# An antibody Fv against a Bacillus DUF2283 protein

The target is a DUF2283 domain-containing protein from Bacillus, possibly a single domain of it.

Target sequence: MYAQNGAHNNSFRYNYDSDFDILYLFIGPPELSYEDELEPNIFLRYSEENEELKGALIMNYKYFDTKELKRKLPLHVDFNKINKDIFTSKKADSN

Starting Fv: VH: QVQLQQPGSELVRPGASVKLSCKASGYTSTYYFMHWVKQRPGQGLEWIGNILPATSFTNYNEKFKRKATLTVDTSSNTAYMELSSLTSEDSAVYFCTVLSQGYWGQGTSVTVSS VL: DVVMTQTPLSLPVSLGDQASISCRSSQSLTSSSQLRRFHWYLQKPGQSPKLLIYKVSDRASGVPDRFSGSGSGTDFTLKISRVEAEDLGVYFCSQLIQLPLTFGGGTKLEIK

Structure prediction before any mutation:
Amino acid sequence: MYAQNGAHNNSFRYNYDSDFDILYLFIGPPELSYEDELEPNIFLRYSEENEELKGALIMNYKYFDTKELKRKLPLHVDFNKINKDIFTSKKADSN
Amino acid sequence: QVQLQQPGSELVRPGASVKLSCKASGYTSTYYFMHWVKQRPGQGLEWIGNILPATSFTNYNEKFKRKATLTVDTSSNTAYMELSSLTSEDSAVYFCTVLSQGYWGQGTSVTVSS
Amino acid sequence: DVVMTQTPLSLPVSLGDQASISCRSSQSLTSSSQLRRFHWYLQKPGQSPKLLIYKVSDRASGVPDRFSGSGSGTDFTLKISRVEAEDLGVYFCSQLIQLPLTFGGGTKLEIK
């Protein structure tokens, strides 16, 4: 389950796979995309159709310094909010 | 129709700076990196750096890191490259390009007159 | 830096000849994501470069089928089956995989 990133920073969606410690960041609706390695454990996602930047994928996420991730990624991401959501284990209520 | 509009030429004096423009139209530029490429007369292509319009995130070729500054104005869909402390080695044609999509500007010929 | 080495530097041909241009990468390019970022450009006299072949082998819009690209690893080839006058110019290979992005030194296709 993903949660909308805050409107103050950007419109990215995210999903965290706690079993494998992978953070997925998404721009826009789902589409066929591929991953390009920026460096070990950090990937940028691009549209297979038109090469538009579609997000990022970060493996071993809990071991990264978020200040370093901000510097390396071409995305404006509020990692403090994401970490609060992920590591305080809140569930979204049904509408 | 996609266009990257660049001015045709700039004459500048040594030691000065020049700010080159690249106005994008005909596509949504937000999440496509804009690249800048240098070509000296009769020579090959050198990548200077790129910028992502959505965030102003930049990457520079280390060779140009103290020479070039890349910016964007998203309200006008215009990318800029400022070249500083100009010398005769900076006389070249400078292209803006979205390399992966094959969009290229016509190039700006910069002549540094001593 | 990934060095892209093109041969020959100059390729004189007669119209109607087959032409073959080689590009060698200093690093091996084997994964799908790497190969998607290897492109060929053509720069005709007095013009900006134009995308000719992308992803090693895919022709850009409007490029005739006499152009073909192939390769993987360190060796890449651009072929023109029957050269026409409009094909003259300088051909550049490129890698958009690692920073700094790099181009081959160019191959000038010319009539002789």

All structures and effects on binding described here come from computed models of the complex and their scoring, not from measurement. H: and L: mark the antibody's heavy and light chains, each numbered sequentially; unprefixed residues belong to the target.

In the starting design, CDR-H1 lies along N50, E52 and L53, with CDR-H3 beside N50 and E51. H:F33, H:L52, H:T55 and H:F57 gather around P74 on a second target loop. CDR-L1 rests on Y34 and extends arginines to D36 and E51. This design is the first incumbent, the running best against which each mutant is compared.

## H:F57Q/H:S100A

H:F57 covers K72, L73 and P74, while H:S100 rests against E51. With glutamine and alanine in their places, the mutant comes out far behind in the prediction. No reliable pose emerges. Losing aromatic cover over P74 is a plausible cause, though the alanine may contribute.

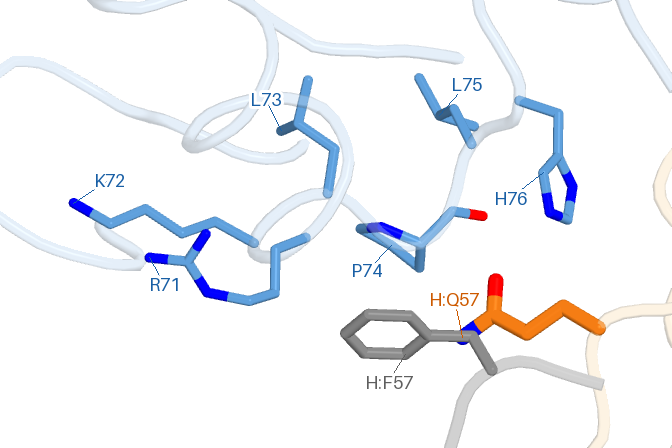
H:F57Q beside target K72, L73 and P74, with the old side chain gray, the new one orange and target residues blue. Only one of the repeated predictions is pictured each time, with dashes for its possible hydrogen bonds; the text counts only contacts that most of the models share.

## H:Y32H/H:L52P

H:Y32 hydrogen-bonds to N50 and leans on E52; H:L52 touches P74. The predicted effect of histidine and proline here is strongly negative, and the antibody's placement becomes uncertain. Histidine may fall short of N50, and proline may distort CDR-H2.

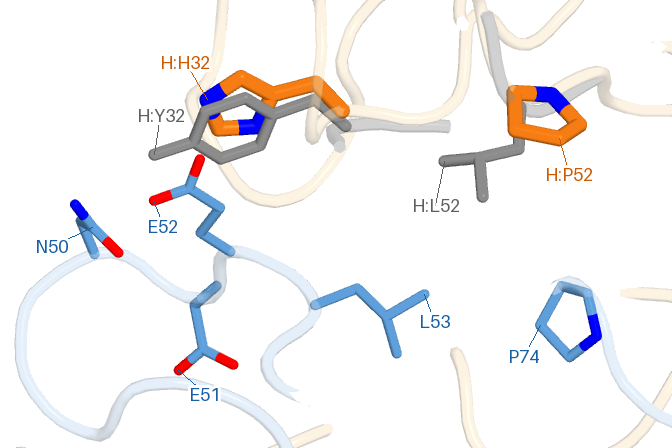
H:Y32H/H:L52P overlaid on the earlier pose, near target N50, E52 and P74.

## H:Y31N/H:T55Y

H:Y31 sits against I27, E52 and L53, pairing backbones with L53. H:T55 fits along P74, L75 and H76 and hydrogen-bonds to the P74 backbone. The mutant is far inferior by the score and has no dependable pose. Asparagine offers little nonpolar surface, and tyrosine may be too large for threonine's niche.

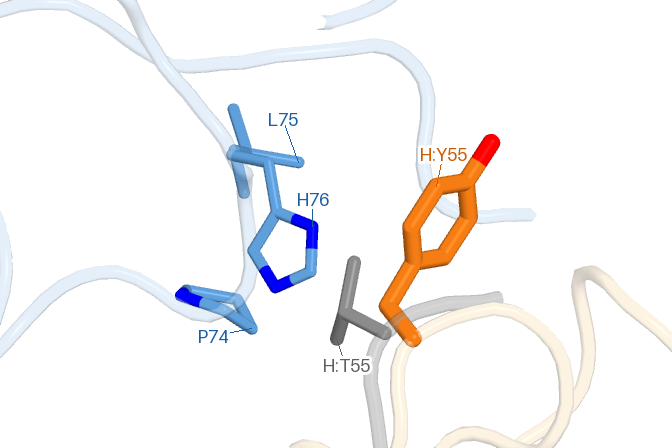
H:T55Y overlaid on the earlier pose, near target P74, L75 and H76.

## H:Y31L/H:T55L

Leucine now replaces both the tyrosine beside I27 and the threonine bonded to P74. This mutant falls far behind in the prediction, with its contacts unresolved. Hydrophobicity alone seems insufficient for at least one site: leucine supplies neither a flat ring nor a hydroxyl.

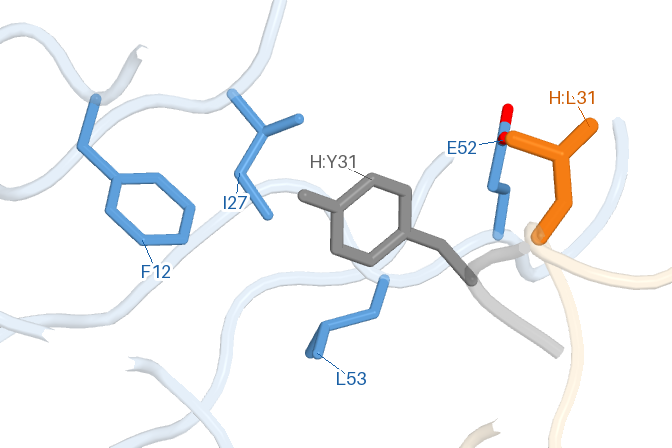
H:Y31L overlaid on the earlier pose, near target F12, I27, E52 and L53.

## L:S33M/L:R36H

Both original residues touch Y34, and L:R36 also meets E48 and forms a salt bridge with E51. The substitutions have a large negative predicted effect. No trustworthy pose results. Histidine, shorter and mostly neutral, probably cannot keep the bridge, while methionine may crowd Y34.

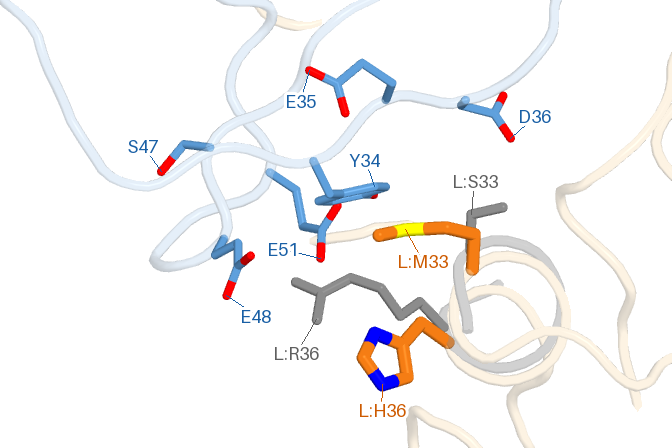
L:S33M/L:R36H overlaid on the earlier pose, near target Y34, E48 and E51.

## H:Y31M/H:L52P

Methionine replaces the ring lying on I27, E52 and L53, and proline replaces the leucine beside P74. By the score, the pair is greatly inferior, and its pose is uncertain. Each position has appeared in another unfavorable pair, so either ring loss or backbone strain could be responsible.

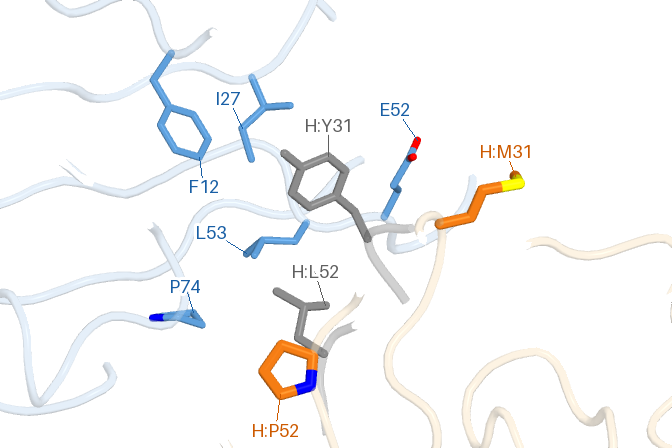
H:Y31M/H:L52P overlaid on the earlier pose, near target I27, L53 and P74.

## H:T55S/L:R37L

H:T55 bonds to the P74 backbone, while L:R37 forms a salt bridge with D36 and touches Y46. The prediction puts this mutant far behind, without a credible pose. Serine keeps a hydroxyl, making the lost charge the likelier cause, although threonine's methyl may also matter.

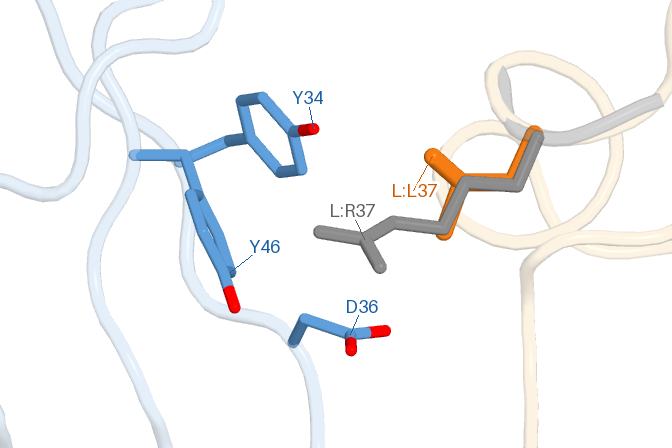
L:R37L overlaid on the earlier pose, near target Y34, D36 and Y46.

## H:T28S/L:Q98N

Each substitution trims one carbon from a polar residue with no steady target contact. The mutant comes out ahead in the prediction and becomes the incumbent. Neither new residue makes a steady contact, so the contacts leave the gain unexplained.

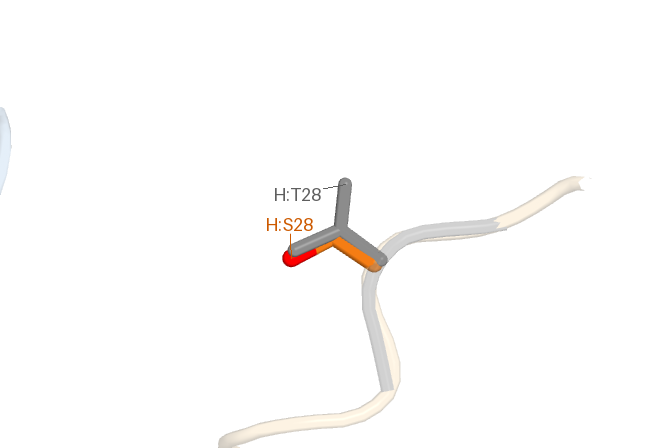
H:T28S, with no target residue near enough to draw.

## H:T30N/H:S100P

H:T30 has no consistent partner on the target, whereas H:S100 lies against E51. Here the predicted effect is sharply negative, and the complex cannot be placed reliably. Proline may bend the short CDR-H3 unfavorably, though this pair does not isolate it.

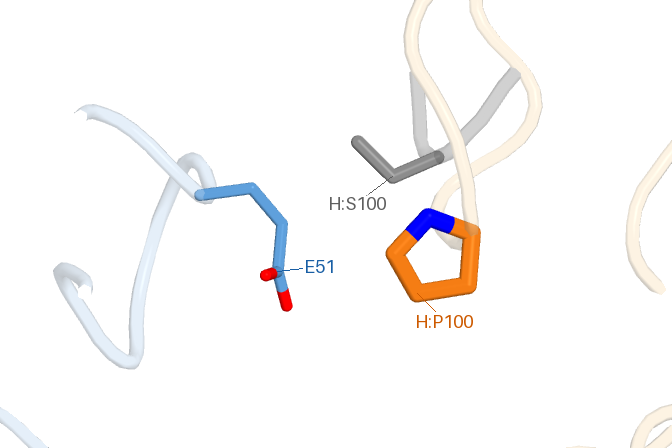
H:S100P beside target E51.

## L:S33R/L:R37L

L:S33 touches Y34; the incumbent's L:R37 hydrogen-bonds to Y34, pairs with D36 and meets Y46. Effectively moving the arginine along the loop gives a far inferior score. With no clear pose, one can only infer that the relocated charge fails to replace the D36 bridge or crowds its own site.

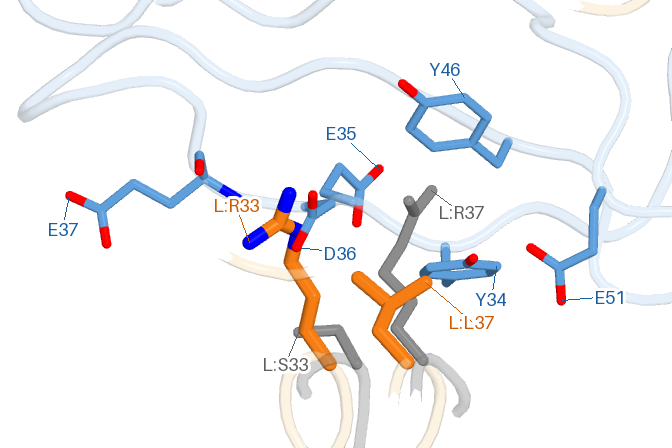
L:S33R/L:R37L overlaid on the earlier pose, near target Y34, D36 and Y46.

## H:T30N/L:P100R

Neither H:T30 nor L:P100, in CDR-L3, holds a steady contact with the target. Asparagine and arginine bring the mutant far ahead in the prediction, and both are carried forward.

The new residues also lack steady contacts, but the pose shifts. H:S29 gains a hydrogen bond to E52, H:Y32 settles against E51, and L:S33 bonds to D36. The benefit thus appears indirect, perhaps through altered loop shape or added positive charge near an acidic surface. Neither substitution can be credited alone, but the result points to H:S100P as the earlier liability alongside H:T30N.

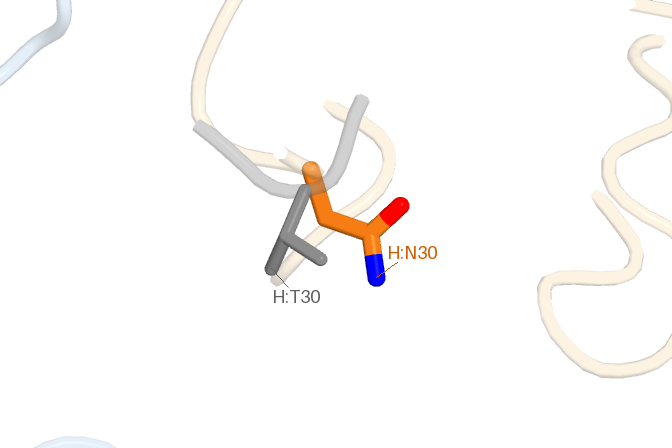
H:T30N, with no target residue within drawing range.

## H:Y32T/L:R37D

H:Y32 now spans N50, E51 and E52 and bonds to the N50 backbone; L:R37 still engages Y34, D36 and Y46. The mutant proves far inferior by the score.

Threonine only grazes E52, and aspartate puts a negative charge next to D36. L:R36 trades its E51 salt bridge for one with E48 and loses its bond to the E48 backbone, while H:Y31 leaves E52. Repulsion and lost packing probably both contribute.

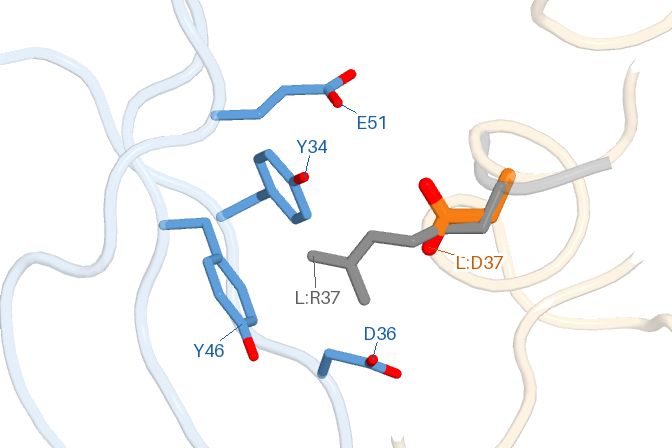
L:R37D among target Y34, D36, Y46 and E51.

## H:Y31T/L:N98M

H:Y31 lies on I27, E52 and L53, while L:N98 by now brushes E37 and L38. The predicted effect is negative. Methionine makes fuller contact with E37 and L38, but threonine scarcely reaches E52 and L53, and H:Y32 loses its packing against N50. The missing ring likely outweighs anything methionine adds.

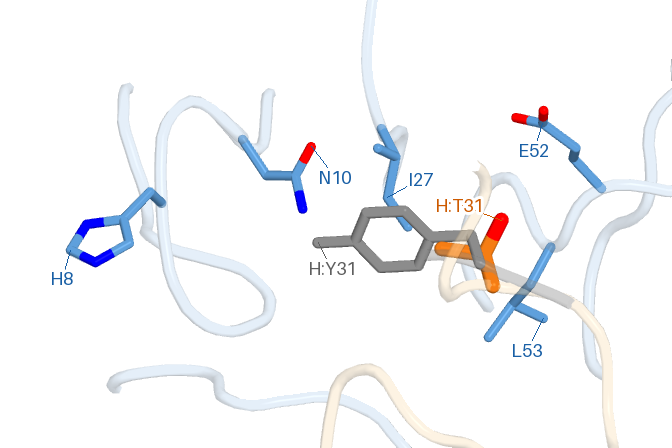
H:Y31T near target N10, I27, E52 and L53.

## L:R37K/L:N98K

Lysines replace the arginine engaging Y34, D36 and Y46 and the asparagine skimming E37 and L38. Superior by the score, this mutant becomes the incumbent.

L:K37 keeps the D36 salt bridge and rests against Y34, without arginine's Y34 hydrogen bond or Y46 contact. L:K98 lies against L38. Elsewhere, H:L52 gains contact with L53 and H:Y32 loses its packing against N50. Positive charge opposite D36 seems to matter more than arginine's shape, though either lysine could supply the gain.

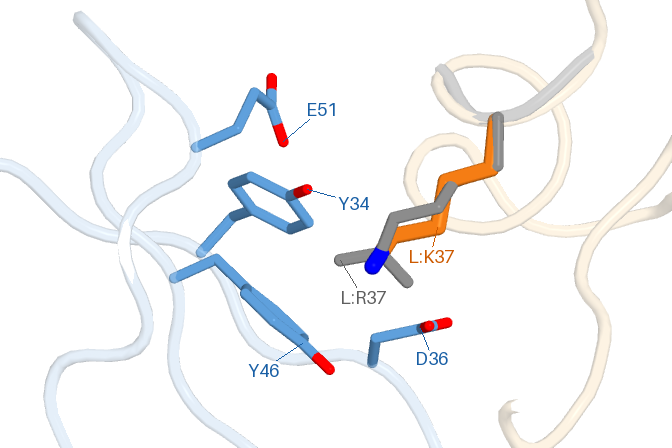
L:R37K among target Y34, D36, Y46 and E51.

## L:K37L/L:L99W

L:K37 pairs with D36 and touches Y34, and L:L99 nestles against L38 and L44. With leucine and tryptophan, the mutant ends far behind in the prediction.

Tryptophan keeps the old contacts, reaches P74 and hydrogen-bonds to Y46. L:L37, however, only skims Y34 and E51. H:Y31 loses E52, and H:Y32 loses E51 and its bond to the N50 backbone. The lost salt bridge is a likely cause, consistent with the other mutants lacking this charge, but tryptophan's bulk could also displace the heavy chain.

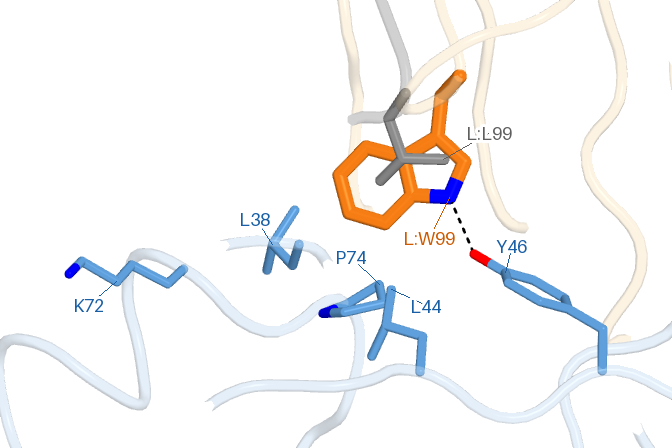
L:L99W among target L38, L44, Y46 and P74.

## The resulting design

The best design carries H:T28S/H:T30N/L:R37K/L:Q98K/L:P100R. It comes out far ahead of the start in the prediction, with a confidently modelled interface.

Final Fv: VH: QVQLQQPGSELVRPGASVKLSCKASGYSSNYYFMHWVKQRPGQGLEWIGNILPATSFTNYNEKFKRKATLTVDTSSNTAYMELSSLTSEDSAVYFCTVLSQGYWGQGTSVTVSS VL: DVVMTQTPLSLPVSLGDQASISCRSSQSLTSSSQLRKFHWYLQKPGQSPKLLIYKVSDRASGVPDRFSGSGSGTDFTLKISRVEAEDLGVYFCSQLIKLRLTFGGGTKLEIK

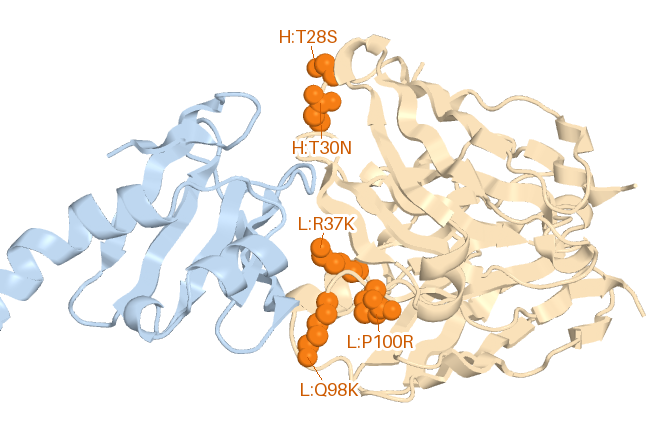
The whole final complex, with the target pale blue, the binder pale orange and side chains that differ from the start as orange spheres.

## What this target wants

The predictions favor positive side chains facing the target's acids: lysine or arginine at L:37 for D36, and arginine at L:36 for E51. Small hydroxyl residues at L:33 and H:29 add hydrogen bonds to D36 and E52.

They also favor tyrosines at H:31 and H:32, spreading over I27 and the loop from N50 to L53. Around P74, the preferred arrangement is a nonpolar cluster of H:F33, H:L52 and H:F57, with compact H:T55 bonding to the target backbone. L:L99 covers L38 and L44. The favored designs also include changes at the margins, at H:28, H:30, L:98 and L:100.

The predictions argue against removing or reversing the CDR-L1 charges, replacing the contacting aromatics with smaller residues, enlarging H:55 or L:33, and placing proline at H:52 or H:100. Because every substitution comes paired with another, these single-position preferences remain inferences.